# Changes to a minibinder against an Oceanobacter Hpt domain

The binder covers a helical face of an Hpt domain-containing protein from Oceanobacter, where leucine, valine, methionine and phenylalanine side chains lie among acidic and polar ones. All structures and effects on binding described here come from calculation, not experiment.

Target sequence: MSSPVHFDADSLKLLKDVMEEEFDELIGLFVADSEERLPVMKAALQQQLAGELMSQAHSFKGASGNVCAVTLSEYNRQLEDHLRSASETSQYDWPLLTRLLDEVETEYLAVRRVIDDGL

Starting binder, 93 residues: KKKKKKKKKKKKKKKKKEKFLENKSYPVNDFIKEAKAIKKGDEEDEEELEELLEELEEALEEVGEKGDDEDIKRAIRILGRIIIKIFFIKKKN

Computed backbone of the complex, before any changes:
């Protein structure tokens, strides 16, 4: 099984080079933010709070993009887009949304492993 | 002739700035919008964020004028510091 690209390597290298010592702080804040956000997203899904889940996916997409975590950002974009489309008819595919959030969490865990191994 | 030369230089400067802003690995435009939309209860955070946004605008002007590697690196560093500040502000709120 080929692994997906977790980070845009060229952009991440540039970000690391220009941020110098602040790069570790940036990554640490992203990790803390993500680990606070994921339980909120899971709770929102369980309670079928579609607006809250969409808002969280939007923010997670942005945060992921800021640290060049391009696949995590894309998965959050997909989750947000499905919620936005469903909001027009108030007809939500909760099994699909559950699968999409699982993909977000799985990708975050892969991103976290790469961070832990050393960027 | 002078008018035409000044117009061409201004158009070239806008093109360099737009190219930097369109780099999808650094979603600068979306990020600037988010930073400006953040409502802060802390006056010190609001001042610091405004100062960083002013520095970013100045750096983007320099990217448009010269666009060498140092100008680009400075802009990215300021953007990174804005990202850090936004994380802190959101944590408070």
């Amino acid at each position: 099984m080929s692994s997906p690209v977790h980070f845009d390597a060229d952009s991440l290298k540039l970000l690391k080079d220009v941020m110098e010592e602040e790069f570790d702080e940036l990554i640490g804040l992203f990790v803390a933010d993500s680990e606070e956000r994921l339980p909120v997203m899971k709770a929102a899904l369980q309670q079928q709070l579609a607006g809250e889940l969409m808002s969280q996916a939007h923010s997670f997409k942005g945060a992921s993009g800021n640290v060049c975590a391009v696949t995590l950002s894309e998965y959050n974009r997909q989750l947000e887009d499905h919620l936005r489309s469903a909001s027009e008819t108030s007809q939500y595919d909760w099994p699909l949304l559950t699968r999409l959030l699982d993909e977000v969490e799985t990708e975050y865990l892969a991103v976290r492993r790469v961070i832990d191994d050393g960027l | 002739k002078k008018k035409k030369k000044k117009k061409k230089k201004k158009k070239k400067k806008k093109k360099k700035k737009e190219k930097f802003l369109e780099n999808k690995s650094y979603p600068v435009n979306d990020f600037i919008k988010e930073a400006k939309a953040i409502k802060k209860g802390d006056e010190e955070d609001e001042e610091e964020l405004e100062e960083l946004l002013e520095e970013l605008e100045e750096a983007l002007e320099e990217v448009g004028e010269k666009g060498d590697d140092e100008d680009i690196k400075r802009a990215i560093r300021i953007l990174g510091r804005i990202i850090i500040k936004i994380f802190f502000i959101k944590k408070k709120n």

Initially, the binder's fourth helix lays I76, I83, I84, F87 and F88 along target L14, V18, L26, L29 and F30, while its R77 and R81 pair with target E22. A binder loop and the second helix reach target S11 and N66. Each candidate is built on and compared with the reference, the best design so far.

## Candidate 1: S to H at position 25

This change is predicted to be harmless, with no real gain. In the binder's loop, S25 hydrogen-bonds to target D8 and S11, whereas histidine keeps only the S11 bond. The D8 bond therefore seems dispensable, and the starting design remains the reference.

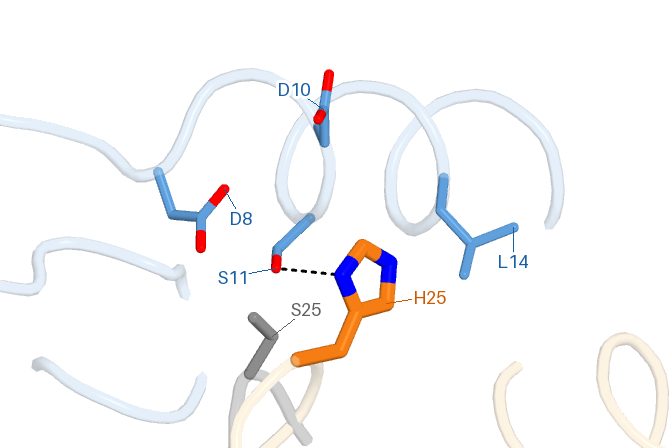
S to H at position 25 near target D8, S11 and L14, with the old side chain gray, the new one orange and target residues blue. Here and below, any dashes link polar atoms that lie close in one sampled model; the text goes by what most predictions agree on, which may be fewer bonds.

## Candidate 2: K to N at position 14, P to D at 27, G to M at 80

Together these score far below the reference, which stays. Binder K14, in the first helix, has no stable target contact, P27 in the loop grazes target G65 and N66, and G80 in the fourth helix grazes M19. The candidate cannot be placed reliably on the target, so no new contacts explain the loss.

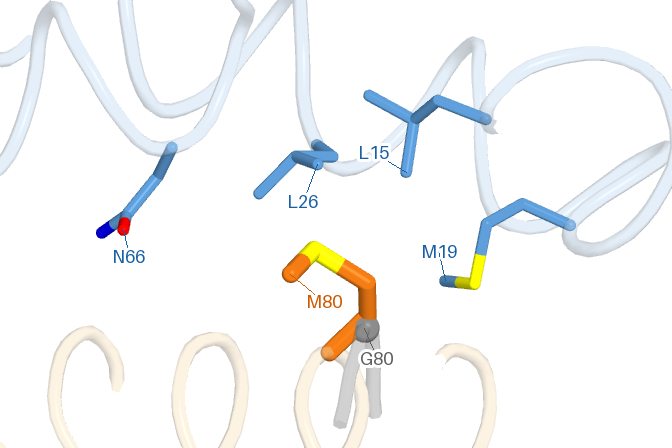
G to M at position 80, with target L15, M19, L26 and N66.

## Candidate 3: F to M at position 31, R to Q at 77, F to I at 87

The calculation strongly disfavors this set, and it is dropped. Binder F31 rests against target N66, R77 bonds to E22 and the backbone of V18 and M19, and F87 covers L29, F30 and D33. Disturbing them all at once may be too much, but without a dependable binding mode the cause stays open.

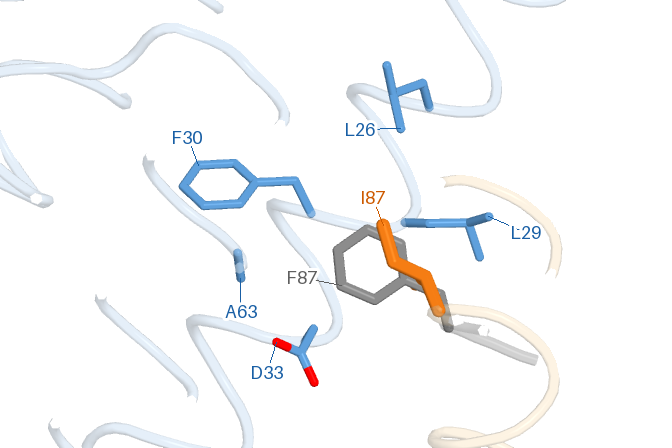
F to I at position 87, with target L29, F30 and D33.

## Candidate 4: P to D at position 27

Computed binding goes up, and this becomes the reference. Proline brushes target G65 and N66, while aspartate makes no lasting contact. Binder S25 also loses its bond to target D8, and Y26 leaves S11. Removing the rigid proline may let the loop settle differently, since no new bond accounts for the gain. The change evidently does not sink candidate 2 on its own.

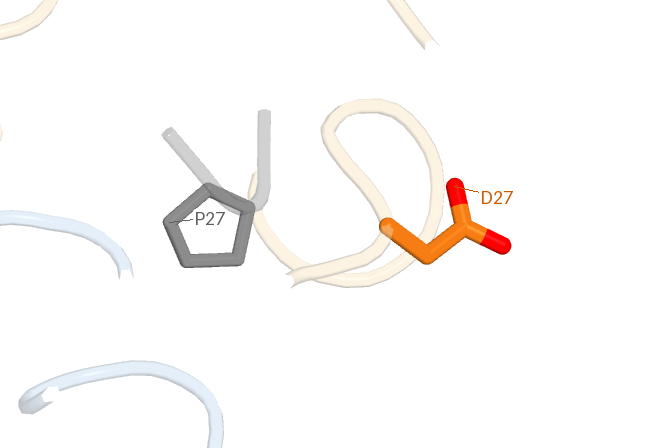
P to D at position 27, with the old binder laid onto the new pose and no target residue close enough to draw.

## Candidate 5: Y to F at position 26, D to S at 30, R to K at 77

The result scores about level with the reference and is not kept. Binder Y26 lies against target G65 and N66, while phenylalanine, lacking the hydroxyl, meets L15, N66 and C68. Serine at 30 gives up aspartate's hydrogen bond to target H58. Lysine at 77 still touches V18 but loses arginine's bond to its backbone. Binder S25 gains a bond to target S11, so gains and losses may cancel.

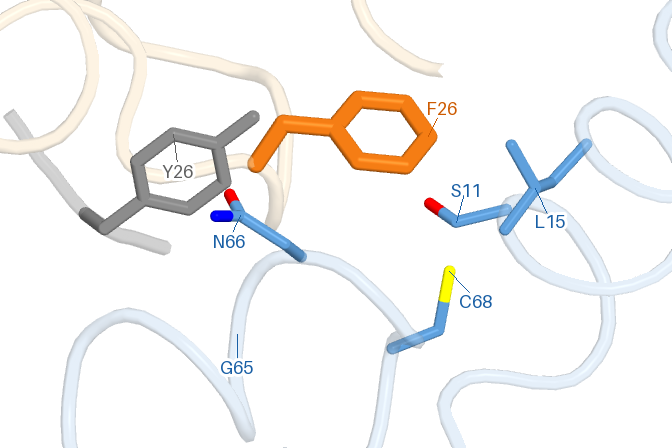
Y to F at position 26 near target L15, G65, N66 and C68, with the old binder laid onto the new pose.

## Candidate 6: S to E at position 25, I to E at 84

This pair is predicted to be very harmful and is set aside. Binder S25 only skims target G65 and V70, but I84 sits against L26 and L29. No trustworthy complex emerges. A carboxylate facing leucines, near acidic target E22 and E25, is a plausible cause, though neither change is tested alone.

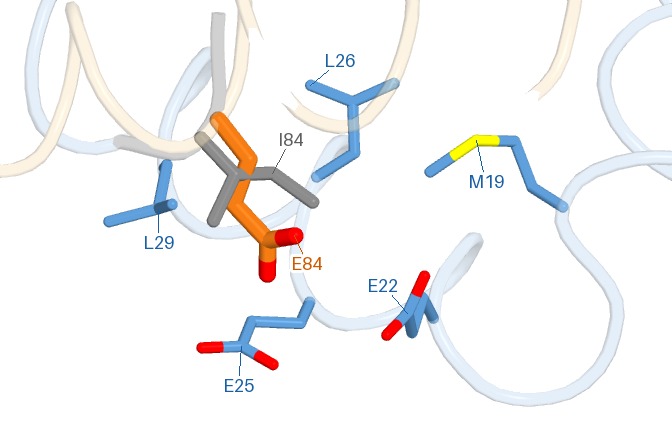
I to E at position 84, with target E22, E25, L26 and L29.

## Candidate 7: G to W at position 80

Computed binding drops steeply, so the reference holds. Binder G80 lies just within reach of target M19 and L26, and with tryptophan the binder has no reliable placement. The broad, rigid ring is probably too large for the gap between the helices.

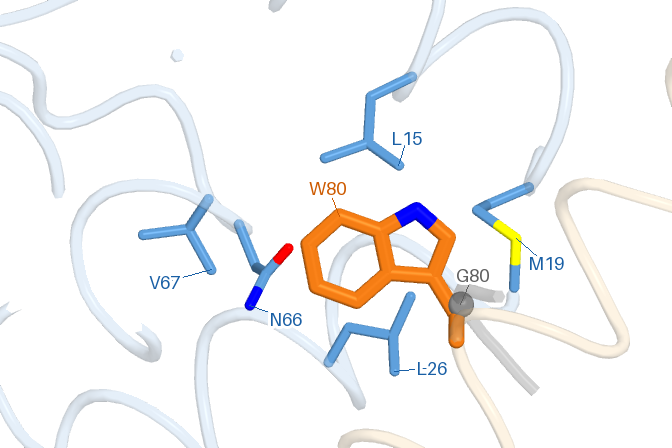
G to W at position 80, with target L15, M19, L26 and N66.

## Candidate 8: G to D at position 41, R to K at 77

The calculation favors this pair, and both changes enter the reference. Position 41, in a binder loop, makes no steady contact with either side chain. Lysine at 77 again keeps the contact with target V18 without the backbone bond. Elsewhere, binder S25 gains a hydrogen bond to the backbone of target G65, and F88 meets L29. A small shift in fit may be responsible, but neither change can be credited separately.

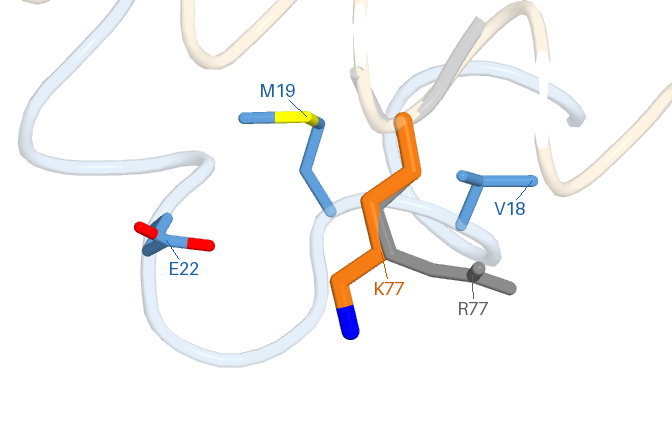
R to K at position 77, with target V18, M19 and E22.

## Candidate 9: I to V at position 84

Valine scores below the reference, so isoleucine stays. Binder I84 spans target L26 and L29, whereas valine, one carbon smaller, reaches only L26. The site appears to need reach as well as nonpolar character.

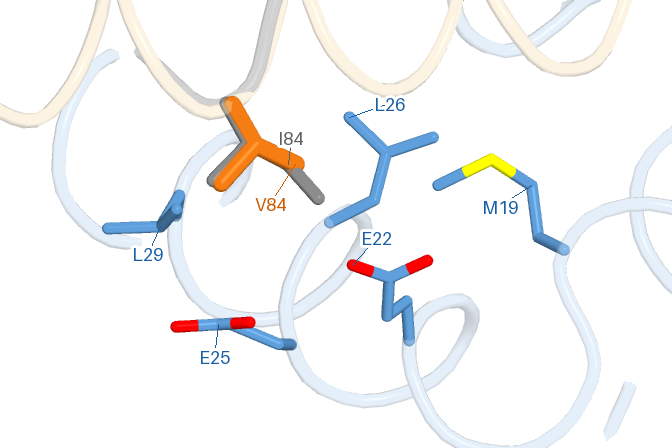
I to V at position 84, with target L26 and L29.

## Candidate 10: I to A at position 76, K to D at 77

These changes are heavily disfavored by the calculation and go no further. Binder I76 covers target L14, L15 and V18, and K77 also leans on V18. The new complex is too uncertain to read. Alanine likely leaves that nonpolar patch exposed, and aspartate may be repelled by target E22, but the effects cannot be separated.

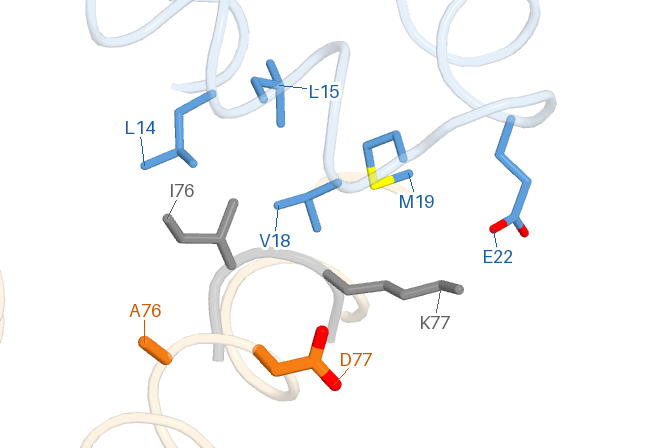
I to A at position 76 and K to D at 77 near target L14, L15, V18 and E22, with the candidate laid onto the earlier design's pose.

## Candidate 11: I to V at position 84, F to M at 87, K to E at 91

Computed binding falls sharply, with no credible docking, and the reference is unchanged. Binder I84, F87 and, faintly, K91 all touch target L29, so the changes converge on the same leucine. Valine at 84 is already predicted to be harmful alone, and the other changes may compound that loss.

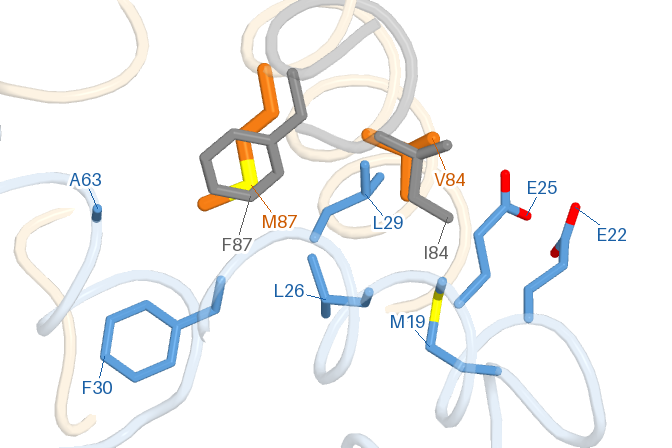
I to V at position 84 and F to M at 87, with target L26, L29 and F30.

## Candidate 12: F to K at position 87

Lysine scores far below the reference and is not adopted. It keeps phenylalanine's contact with target L29 and forms a salt bridge with D33, but no longer reaches F30. Binder K90 also moves clear of the like-charged target R37. These apparent electrostatic gains seem not to repay placing a charge on a largely nonpolar patch.

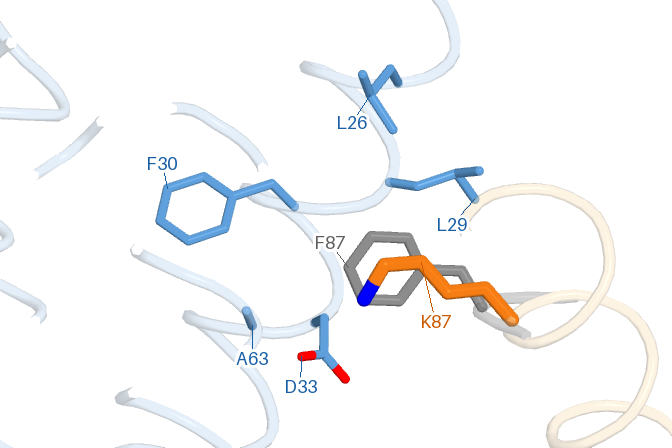
F to K at position 87, with target L29, F30 and D33.

## Candidate 13: F to L at position 87

Leucine is predicted to be helpful and joins the reference. It also gives up target F30, so that loss alone is unlikely to explain the lysine result. It stays against L29 and D33, and binder K90 now forms a salt bridge with D33. Binder E34, I76 and F88 lose contacts with target H58, L15 and E25, respectively. A compact nonpolar residue may cover L29 while letting its neighbor supply the charge.

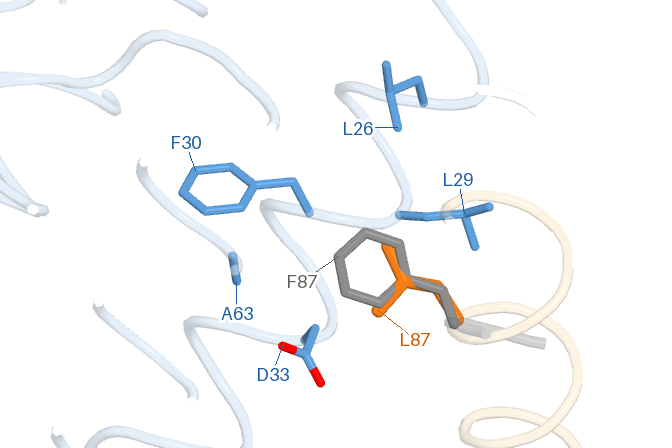
F to L at position 87, with target L29, F30 and D33.

## Candidate 14: D to S at position 30, G to M at 80, K to L at 85

This combination is predicted to be very harmful and is discarded. Methionine at 80 reaches target L15, M19, L26 and N66, well beyond glycine, but binder I83 loses its contact with L26. Serine at 30 loses a faint contact with target H58, and position 85 has no stable contact before or after. Crowding between M80 and I83, a helical turn apart, is one possible explanation.

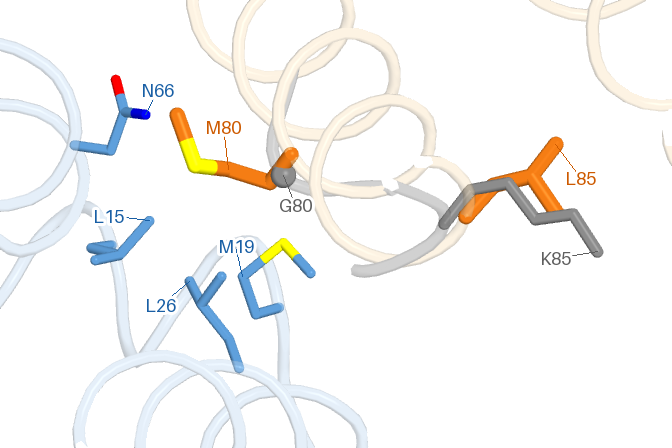
G to M at position 80 and K to L at 85, with target L15, M19, L26 and N66.

## Candidate 15: F to E at position 31, G to M at 80, I to V at 83

This candidate scores above the reference and replaces it. Binder M80 again meets target L15, M19, L26 and N66, while position 83 retreats from firm to light contact with L26 and N66. Glutamate at 31 hydrogen-bonds to N66, which phenylalanine only grazes. Binder K73 gains a salt bridge with target D17, and Y26 leaves G65.

Methionine touches the same residues in candidate 14, so its surroundings probably matter. Valine may make room for it, although the new polar bonds, or retaining D30 and K85, could also explain the difference.

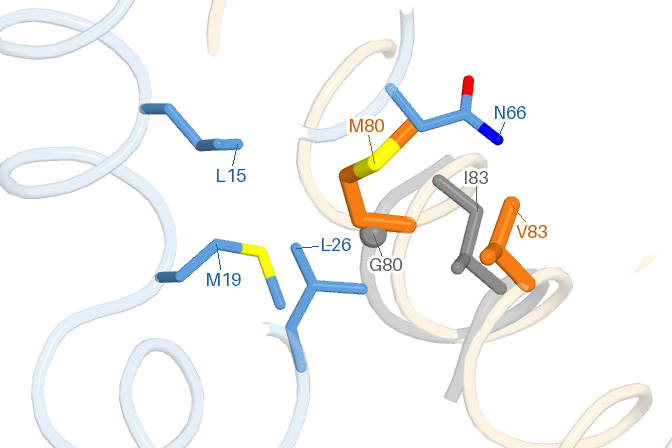
G to M at position 80 and I to V at 83, with target L15, M19, L26 and N66.

## Candidate 16: V to L at position 28

Computed binding goes down, and valine is retained. Neither side chain at this second-helix position has a steady target contact, so the effect is presumably indirect. Binder Y26 and E31 lose their hold on target N66, and K73 leaves L14. New contacts from binder F20 to L14, K24 to the G65 backbone and V83 to N66 apparently do not compensate.

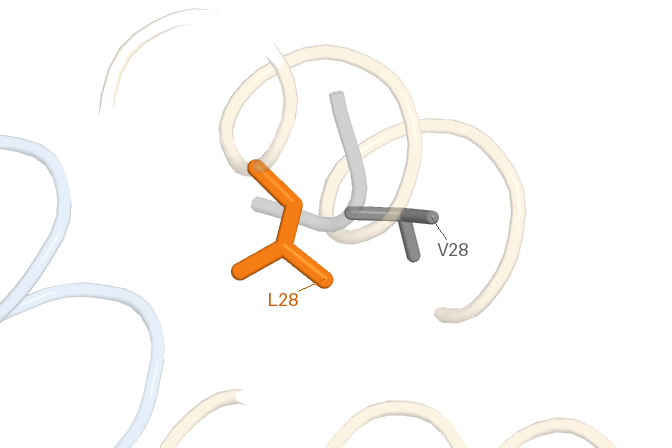
V to L at position 28, with the old binder laid onto the new pose and no target residue close enough to draw.

## What the target asks of a binder

Candidate 15 is the best design overall, with a confidently modelled interface and computed binding far above the start. It carries P to D at position 27, F to E at 31, G to D at 41, R to K at 77, G to M at 80, I to V at 83 and F to L at 87.

Final binder: KKKKKKKKKKKKKKKKKEKFLENKSYDVNDEIKEAKAIKKDDEEDEEELEELLEELEEALEEVGEKGDDEDIKRAIKILMRIVIKILFIKKKN

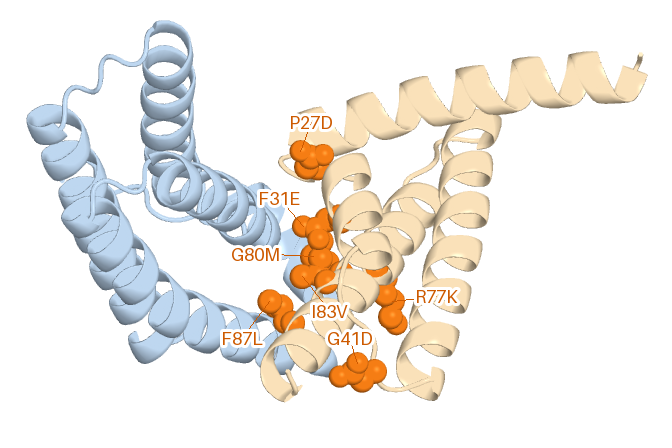
The final complex, with the target pale blue, the binder pale orange and side chains that differ from the start as orange spheres.

The predictions favor a nonpolar stripe along the binder's fourth helix: I76 against target L14 and V18, I84 spanning L26 and L29, and L87 on L29. Flexible M80 fills the space by target L15, M19, L26 and N66, but is favored only in the combination with V83 and E31.

Around that stripe, the favored design pairs binder K73, R81 and K90 with target D17, E22 and D33, and rests K77 on V18. Binder D30 hydrogen-bonds to target H58, while E31 and Y26 hold N66. In the loop, aspartate is preferred to proline at 27.

The calculations argue against tryptophan at 80, valine at 84, lysine at 87 and leucine at 28. Less certainly, because they appear only in combinations, they also discourage alanine at 76 and acidic residues at 77 or 84.